The starting design was an antibody Fv modelled against a TonB C-terminal domain-containing protein from Xanthomonadaceae.

Target sequence: MPACKTPAPDLSPFVVVVQLDAAGRIGRTWRKGNSPLSICVQKTLQGRQLPAPPQTPFLTSFELSFK

Starting design: VH: EVQLVQSGAEVKKPGSSVKVSCKASGYTFSLYAISWVRQAPGQGLEWMGEISTLVGFIYYAQKFQGRVTITADESTSTAYMELSSLRSEDTAVYYCARASGDVNGLLDYWGQGTLVTVSS VL: NFMLTQPHSVSESPGKTVTISCTRSSGSIGDDDVQWYQQRPGSAPTTVIYRNSERHSGVPDRFSGSIDSSSNSASLTISGLKTEDEADYYCQSGDDIKRYMVFGGGTKLTVL

Co-folded model of the target and the binder:
């Protein structure tokens, strides 16, 4: 199933910030951007497992720019 | 120990503004969001908005958009909620609450509440 | 945005079991975790259940939470009721995507 596909994508740059728990699971997320793509990326990241961080709370960001 | 200590009760006239403070202690203030929740007498809890100072995001409930301003001062570990154009329906206890860093959606610590009475 | 609907009040005798429902108006109950808070008169709310079914620290195991996709609802179940359980109970959910939080209307539990 292709995630985050839209018929006419708005490719404006956006940022998603995520907060990890001690096990590396994404809990809270924040988004700078309002395109359907940015919303879909934020939704896809919710609940994802990343490597356990060195300490908590731990925040990291995903900045996406096309072209 | 995490504590959220709010400013004292206020009596206000219709049309004025109120600014409630929430001083946090026992944790690194900037790493956690603060939500504001109110409760009118005999009524339920109503979310007003949230500030996350580290990420610089502020969210407002649609009902209060344009009347509520939420701010924070990291140097004093204090969050503020200002509600303008007060009316009698704004009489309520106003709470600040800390959003959990680990559990999405959870408000894990609450202030003691601030009663704001709006009367002529 | 969705609403959470709770019964206005429930009552039951000490030692019995009560279930408080929390029905979500749109979208799936499973889309966003449900929290439950207890509020005694004159006090701030305190956490009972988070992530649908996890007990907060210090909460007795006679408190449990669940969700049910067929009724699109969450439930708080309190077994072995004690008089100290008499309080108001609120379900709550949030949505990082739509940037809001919502509380149920609250349920007054009376232990008779």

All structures and binding effects described here were computed, and none was measured. Residues are numbered sequentially along each chain, not by an antibody convention.

The Fv sat across the target strand running from Gly27 to Lys32. Heavy Val55, Phe57 and Tyr59, in CDR-H2, gathered around target Trp30, while heavy Glu50 and light Asp96 formed salt bridges with target Arg28. CDR-H1 rested on target Pro57, and CDR-H3 reached target Gln19 and Asp21. In CDR-L3, light Ile97 lay against the target helix bearing Gln42 and Lys43.

## Light M101G

Light Met101, in CDR-L3, had no lasting contact with the target. Its replacement by glycine scored below the starting design. The complex could not be modelled reliably, so contacts offered no explanation.

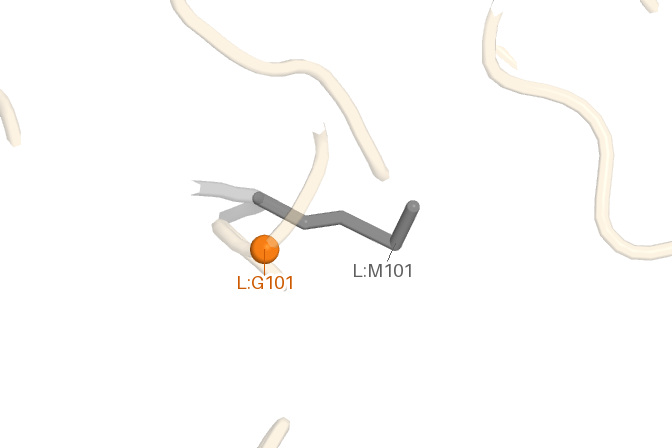
Light M101G, with the old side chain gray and the new residue orange; target residues, blue elsewhere, are too distant to appear. These views use one predicted model apiece and draw its polar contacts as dashes; the description keeps to bonds found in a majority of the models.

## Heavy A99Y + light I97N

Heavy Ala99, in CDR-H3, only grazed target Arg28. Light Ile97 packed against target Gln42, Lys43 and Gln46, and its backbone hydrogen-bonded to Arg31. The pair of replacements was computed to be unfavorable. Tyr99 leaned on Arg28, but Asn97 retained only Lys43, and light Asp96 lost its hydrogen bonding to target Thr29. Poorer helix packing may have contributed, although neither replacement was tested alone.

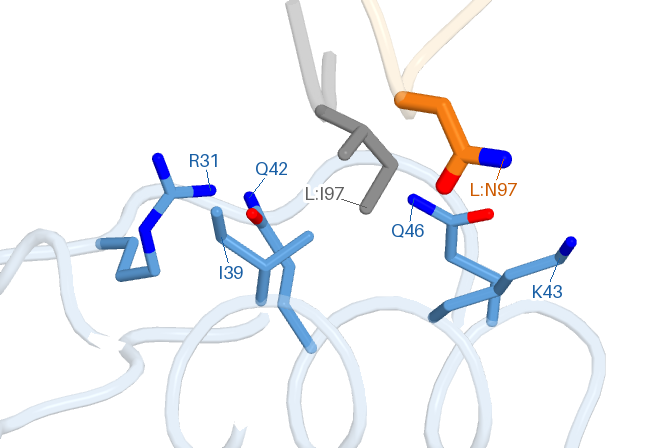
Light I97N with target Arg31, Gln42, Lys43 and Gln46.

## Heavy I58T + light I97T

Threonine replaced both heavy Ile58, a CDR-H2 residue without stable target contact, and the helix-facing light Ile97. By the model, this variant was far less likely to bind than the baseline. No dependable pose emerged. The smaller, more polar side chain at light 97 was the likelier cause, since only that position had engaged the target.

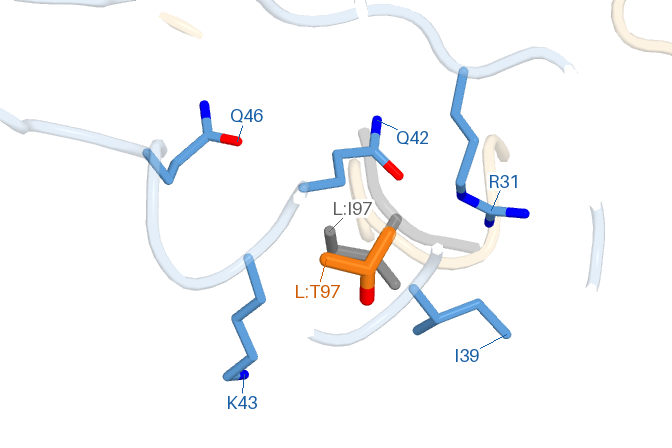
Light I97T with target Arg31, Gln42, Lys43 and Gln46.

## Heavy E50Y + heavy G101K + light R99Q

Heavy Glu50 paired with target Arg28, and the heavy Gly101 backbone bonded to target Gln19. Light Arg99 hydrogen-bonded to target Asn34 and the Arg31 backbone. The variant scored below the baseline, and its placement was uncertain. Removing an acid and adding a lysine near Arg28 plausibly spoiled the charge match.

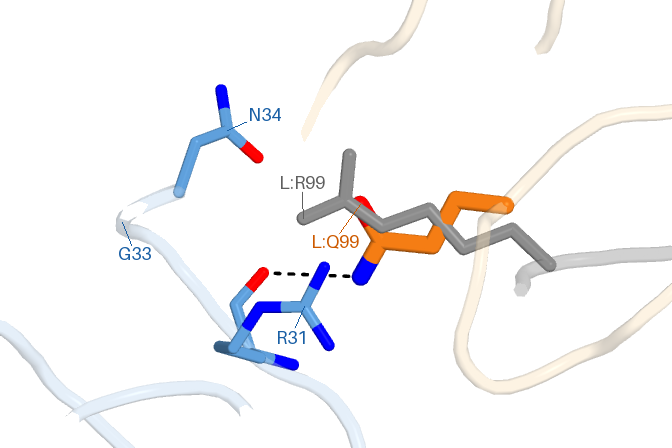
Light R99Q with target Arg31, Gly33 and Asn34.

## Heavy S52M

Heavy Ser52, in CDR-H2, scarcely reached target Trp30. Methionine here was expected to enhance affinity, and the variant became the baseline. Met52 packed against target Trp30 and Leu59. Heavy Ala33 gained packing on Trp30 as heavy Val55 lost it, heavy Glu50 acquired a hydrogen bond to that residue, and heavy Phe57 reached target Val15. The flexible, nonpolar side chain probably filled space that serine had left beside the indole ring.

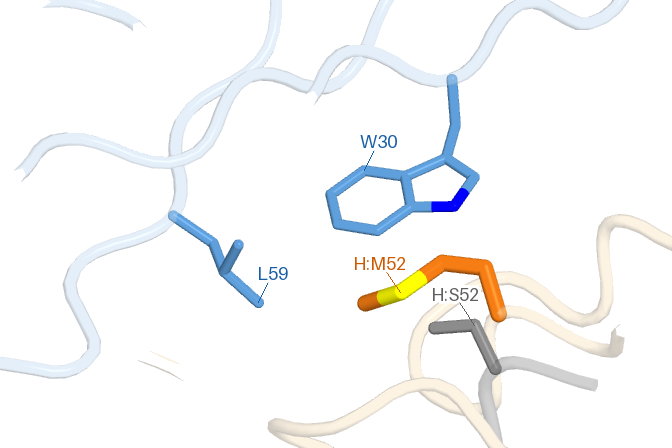
Heavy S52M with target Trp30 and Leu59.

## Heavy L31F + light I97W

Aromatic residues replaced heavy Leu31, which rested on target Pro57, and light Ile97 at the target helix. The combination was predicted to be severely damaging and gave no trustworthy pose. Tryptophan may have been too bulky beside the helix, though an effect of the phenylalanine could not be excluded.

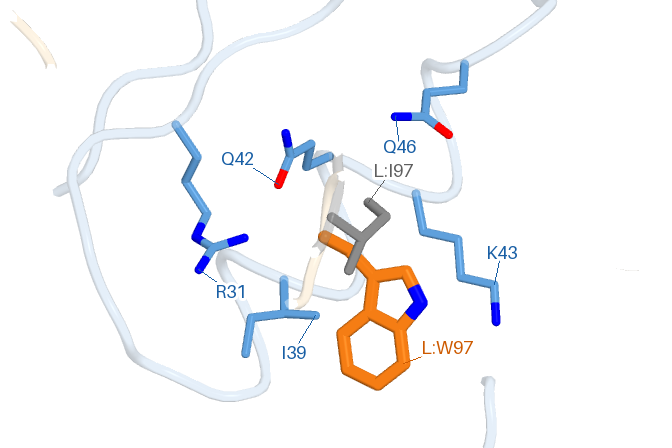
Light I97W with target Arg31, Gln42, Lys43 and Gln46.

## Heavy A33V + heavy M52F + light I97N

Heavy Ala33 and Met52 both contacted target Trp30, Met52 also met Leu59, and light Ile97 lay on the helix. This variant scored far below the baseline. The pose shifted, leaving Val33 against target Arg28 and Asn97 against Gln46 alone. Phe52 kept the partners of methionine, but the bond from heavy Glu50 to Trp30 disappeared. Crowding near Trp30 and a looser hold on the helix may both have mattered.

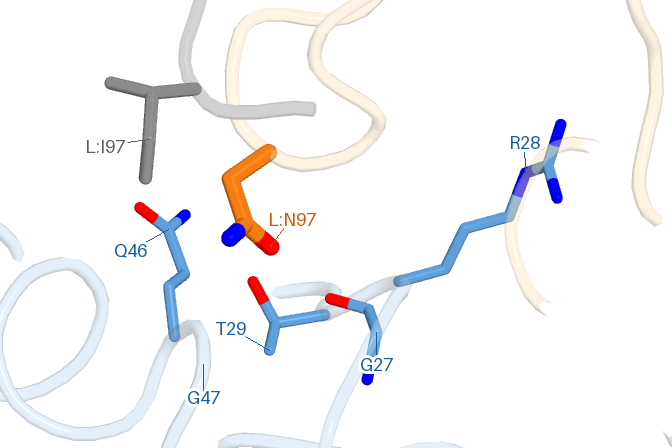
Light I97N with target Arg28, Thr29 and Gln46, the old binder laid onto the new pose.

## Heavy M52I + light I97W

These replacements altered heavy Met52, on target Trp30 and Leu59, and light Ile97, on the helix. Together they were computed to be highly unfavorable. As in the earlier variant with light Trp97, the Fv found no well-defined position. That cast suspicion on the tryptophan, without clearing the branched isoleucine.

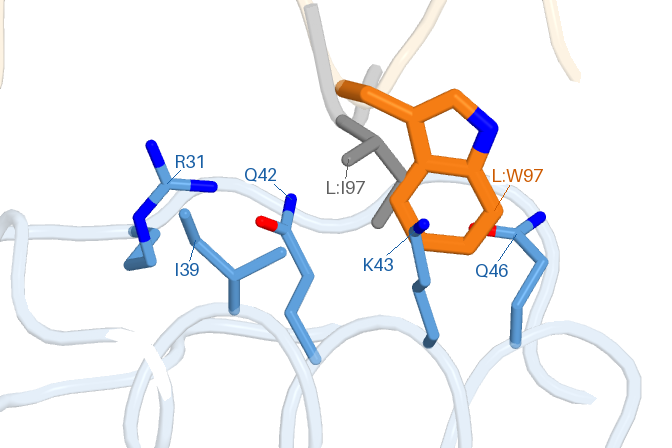
Light I97W with target Arg31, Ile39, Gln42, Lys43 and Gln46.

## Heavy A33F + heavy L54D

Heavy Ala33 adjoined target Trp30, and heavy Leu54 lay against target Leu59. Replacing both was expected to reduce affinity sharply. Phe33 contacted Trp30, but heavy Met52 and Glu50 lost their interactions with it, and Asp54 hardly reached Leu59. A new salt bridge from light Arg51 to target Asp21 did not compensate. The ring may have displaced its neighbours, while aspartate probably suited the nonpolar patch poorly.

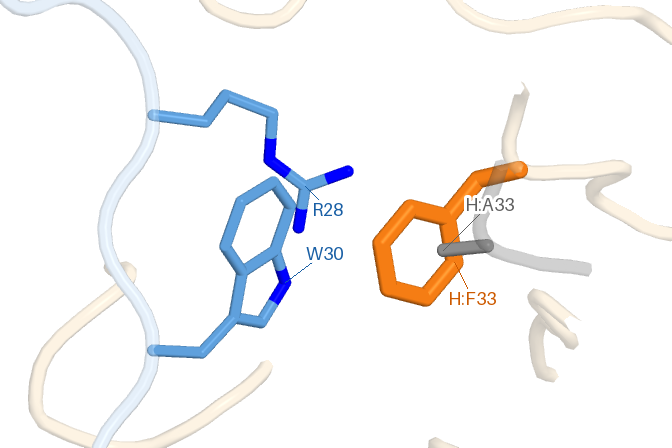
Heavy A33F with target Arg28 and Trp30.

## Light K98L

Light Lys98, in CDR-L3, made no persistent target contact. With leucine there, the design was less likely to bind, by the model. Leu98 also stayed clear of the target, but light Asp96 lost its salt bridge to target Arg28, and the like-charged light Arg99 came close to that arginine. The replacement seemed to act indirectly, by rearranging the loop.

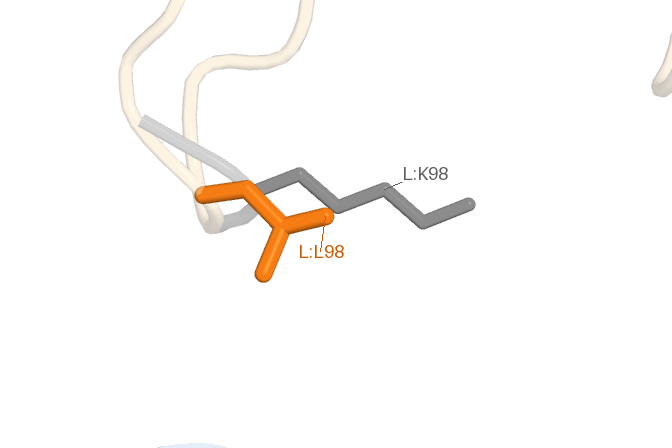
Light K98L, with no target residue near enough to draw.

## Heavy D102L + heavy N104Y + light M101G

In the baseline, heavy Asp102 hydrogen-bonded to target Thr56, heavy Asn104 lay on Gly27 and Arg28, and light Met101 brushed Arg28. The combination was predicted to be advantageous and was carried forward. Leu102 packed against target Gln19 and Asp21, Tyr104 lay against Arg28, and the backbones of heavy Ser100 and Gly101 gained hydrogen bonds to Arg28. A better-seated CDR-H3 was the likely reason, since light Gly101 made no stable contact and had been unfavorable alone. The individual contributions remained unresolved.

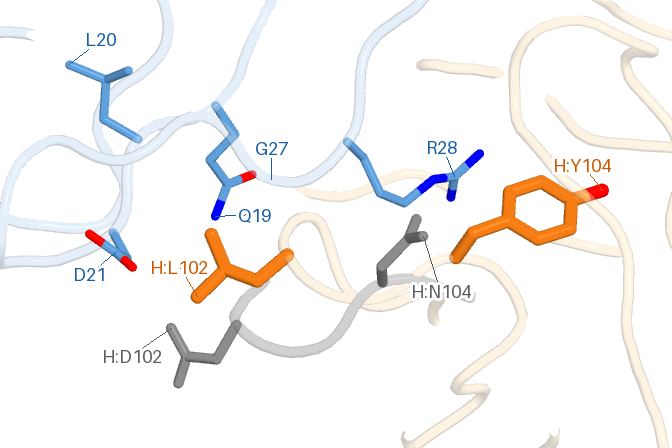
Heavy D102L + N104Y with target Gln19, Asp21, Gly27 and Arg28, the old binder laid onto the new pose.

## Heavy I58T + heavy D108E

Neither heavy Ile58 nor heavy Asp108, in CDR-H3, consistently touched the target. The variant scored above the baseline and took its place. Both new residues also lacked stable contacts, and heavy Leu31 lost its packing on target Leu59, so the contacts did not explain the gain. The result did suggest that light I97T had been the liability when previously paired with heavy I58T.

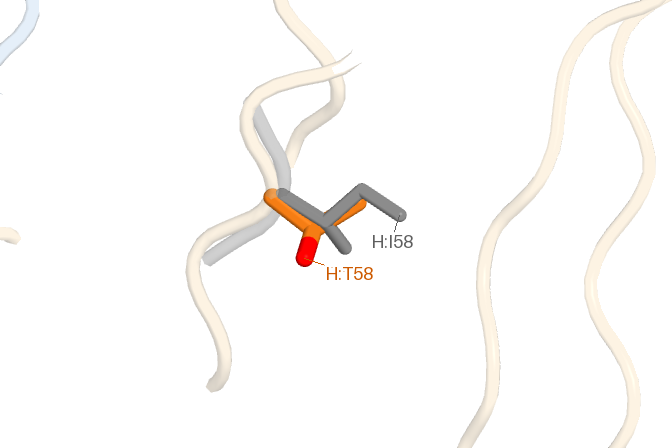
Heavy I58T, with no target residue close enough to show.

## Light R99Q

Light Arg99 bonded to target Asn34 and the Arg31 backbone, while sitting near the positive charge of Arg31. Glutamine was predicted to be tolerated, scoring about level with the baseline, which kept its arginine. Gln99 only skimmed Arg31. Relief from charge repulsion may have offset the lost hydrogen bonds.

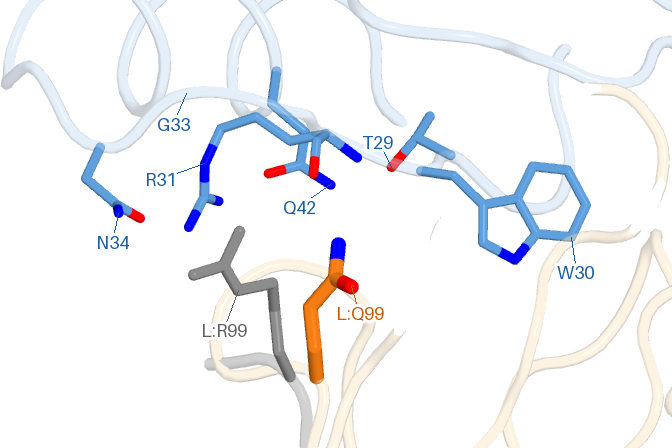
Light R99Q with target Trp30, Arg31 and Asn34.

## Heavy M52S + light I97T + light R99Q

This variant returned heavy Met52, on target Trp30, to serine, and changed light Ile97 at the helix and light Arg99 beside target Arg31. It was computed to be strongly unfavorable. Ser52 still touched Trp30 and Gln99 engaged Arg31, but heavy Glu50 lost its bond to Trp30. Thr97 kept the backbone bond to Arg31 while giving up the helix packing. Because R99Q alone had been neutral, the other replacements were the probable causes.

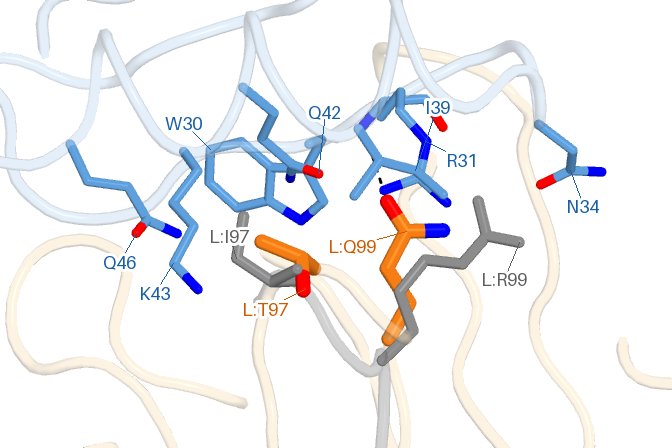
Light I97T + R99Q with target Arg31, Asn34, Gln42, Lys43 and Gln46.

## Heavy M52Y

Tyrosine alone replaced heavy Met52, which lay against target Trp30. The model made this variant much less likely to bind, and no reliable complex was obtained. A broad, rigid ring presumably could not fit where methionine could bend, in keeping with the poor result of the variant containing heavy Phe52.

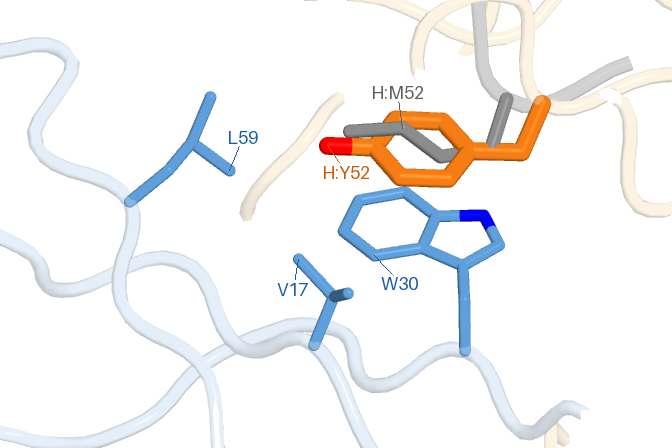
Heavy M52Y with target Val17, Trp30 and Leu59.

## Heavy Y32L + heavy Y59I + light R99D

Heavy Tyr32 rested on target Pro57. Heavy Tyr59 packed against target Trp30 and, like light Arg99, bonded to the Arg31 backbone. Their joint replacement was expected to reduce affinity greatly. Leu32 and Ile59 made only glancing contact with target Gln19 and Trp30, respectively, and Asp99 found no steady partner despite its charge being complementary to Arg31. Lost aromatic packing and hydrogen bonding probably contributed.

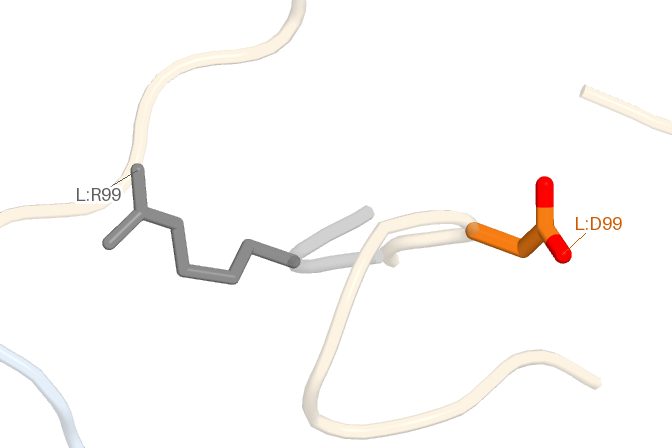
Light R99D, the old binder laid onto the new pose, with no target residue near enough to draw.

## Heavy A33T + heavy A99V + heavy L102G

Heavy Ala33 and Ala99 lightly touched target Trp30 and Arg28, respectively, while heavy Leu102 lay on Gln19 and Asp21. The variant scored far below the baseline. Thr33 hydrogen-bonded to Trp30 and Val99 packed against Arg28, but Gly102 scarcely met Gln19, and the heavy Gly101 backbone switched from Arg28 to Gln19. Losing the leucine, or adding bulk nearby, may have unseated CDR-H3.

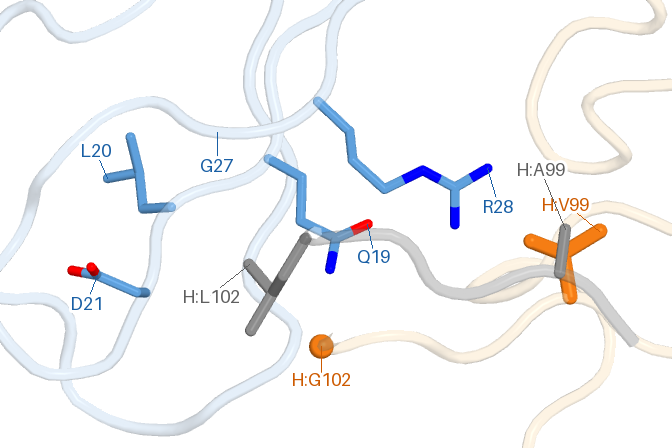
Heavy L102G + A99V with target Gln19, Asp21, Gly27 and Arg28.

## The resulting design and its interface

The best design carried heavy S52M + I58T + D102L + N104Y + D108E and light M101G. It scored far above the starting design, and its interface was predicted with confidence.

Final design: VH: EVQLVQSGAEVKKPGSSVKVSCKASGYTFSLYAISWVRQAPGQGLEWMGEIMTLVGFTYYAQKFQGRVTITADESTSTAYMELSSLRSEDTAVYYCARASGLVYGLLEYWGQGTLVTVSS VL: NFMLTQPHSVSESPGKTVTISCTRSSGSIGDDDVQWYQQRPGSAPTTVIYRNSERHSGVPDRFSGSIDSSSNSASLTISGLKTEDEADYYCQSGDDIKRYGVFGGGTKLTVL

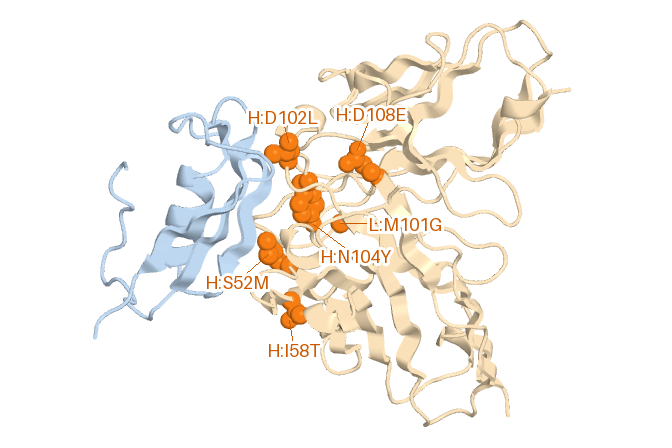
The whole final complex, with the target pale blue, the binder pale orange and side chains that differ from the start as orange spheres.

The predictions favored a binder built around target Trp30 and Arg28. At Trp30, they preferred flexible, nonpolar methionine at heavy 52, the only gain traced to a single replacement, alongside aromatic heavy Phe57 and Tyr59. Nonpolar heavy Leu54 and Val55 covered target Leu59 and Val17. At Arg28, the favored arrangement combined acidic heavy Glu50 and light Asp96 with hydrogen bonds from the CDR-H3 backbone and packing by heavy Tyr104, while heavy Leu102 covered target Gln19 and Asp21. Against the target helix, isoleucine was preferred at light 97: every variant that changed it scored lower, although each also carried other replacements. Light 99 accepted either arginine or glutamine.

The predictions argued against tyrosine at heavy 52 and, less directly, against larger residues at heavy 33 and 99, an acid at heavy 54, glycine at heavy 102 and loss of the tyrosines at heavy 32 and 59. They also favored keeping light Lys98, a residue without steady target contact whose replacement nevertheless disrupted the modelled salt bridge next to it.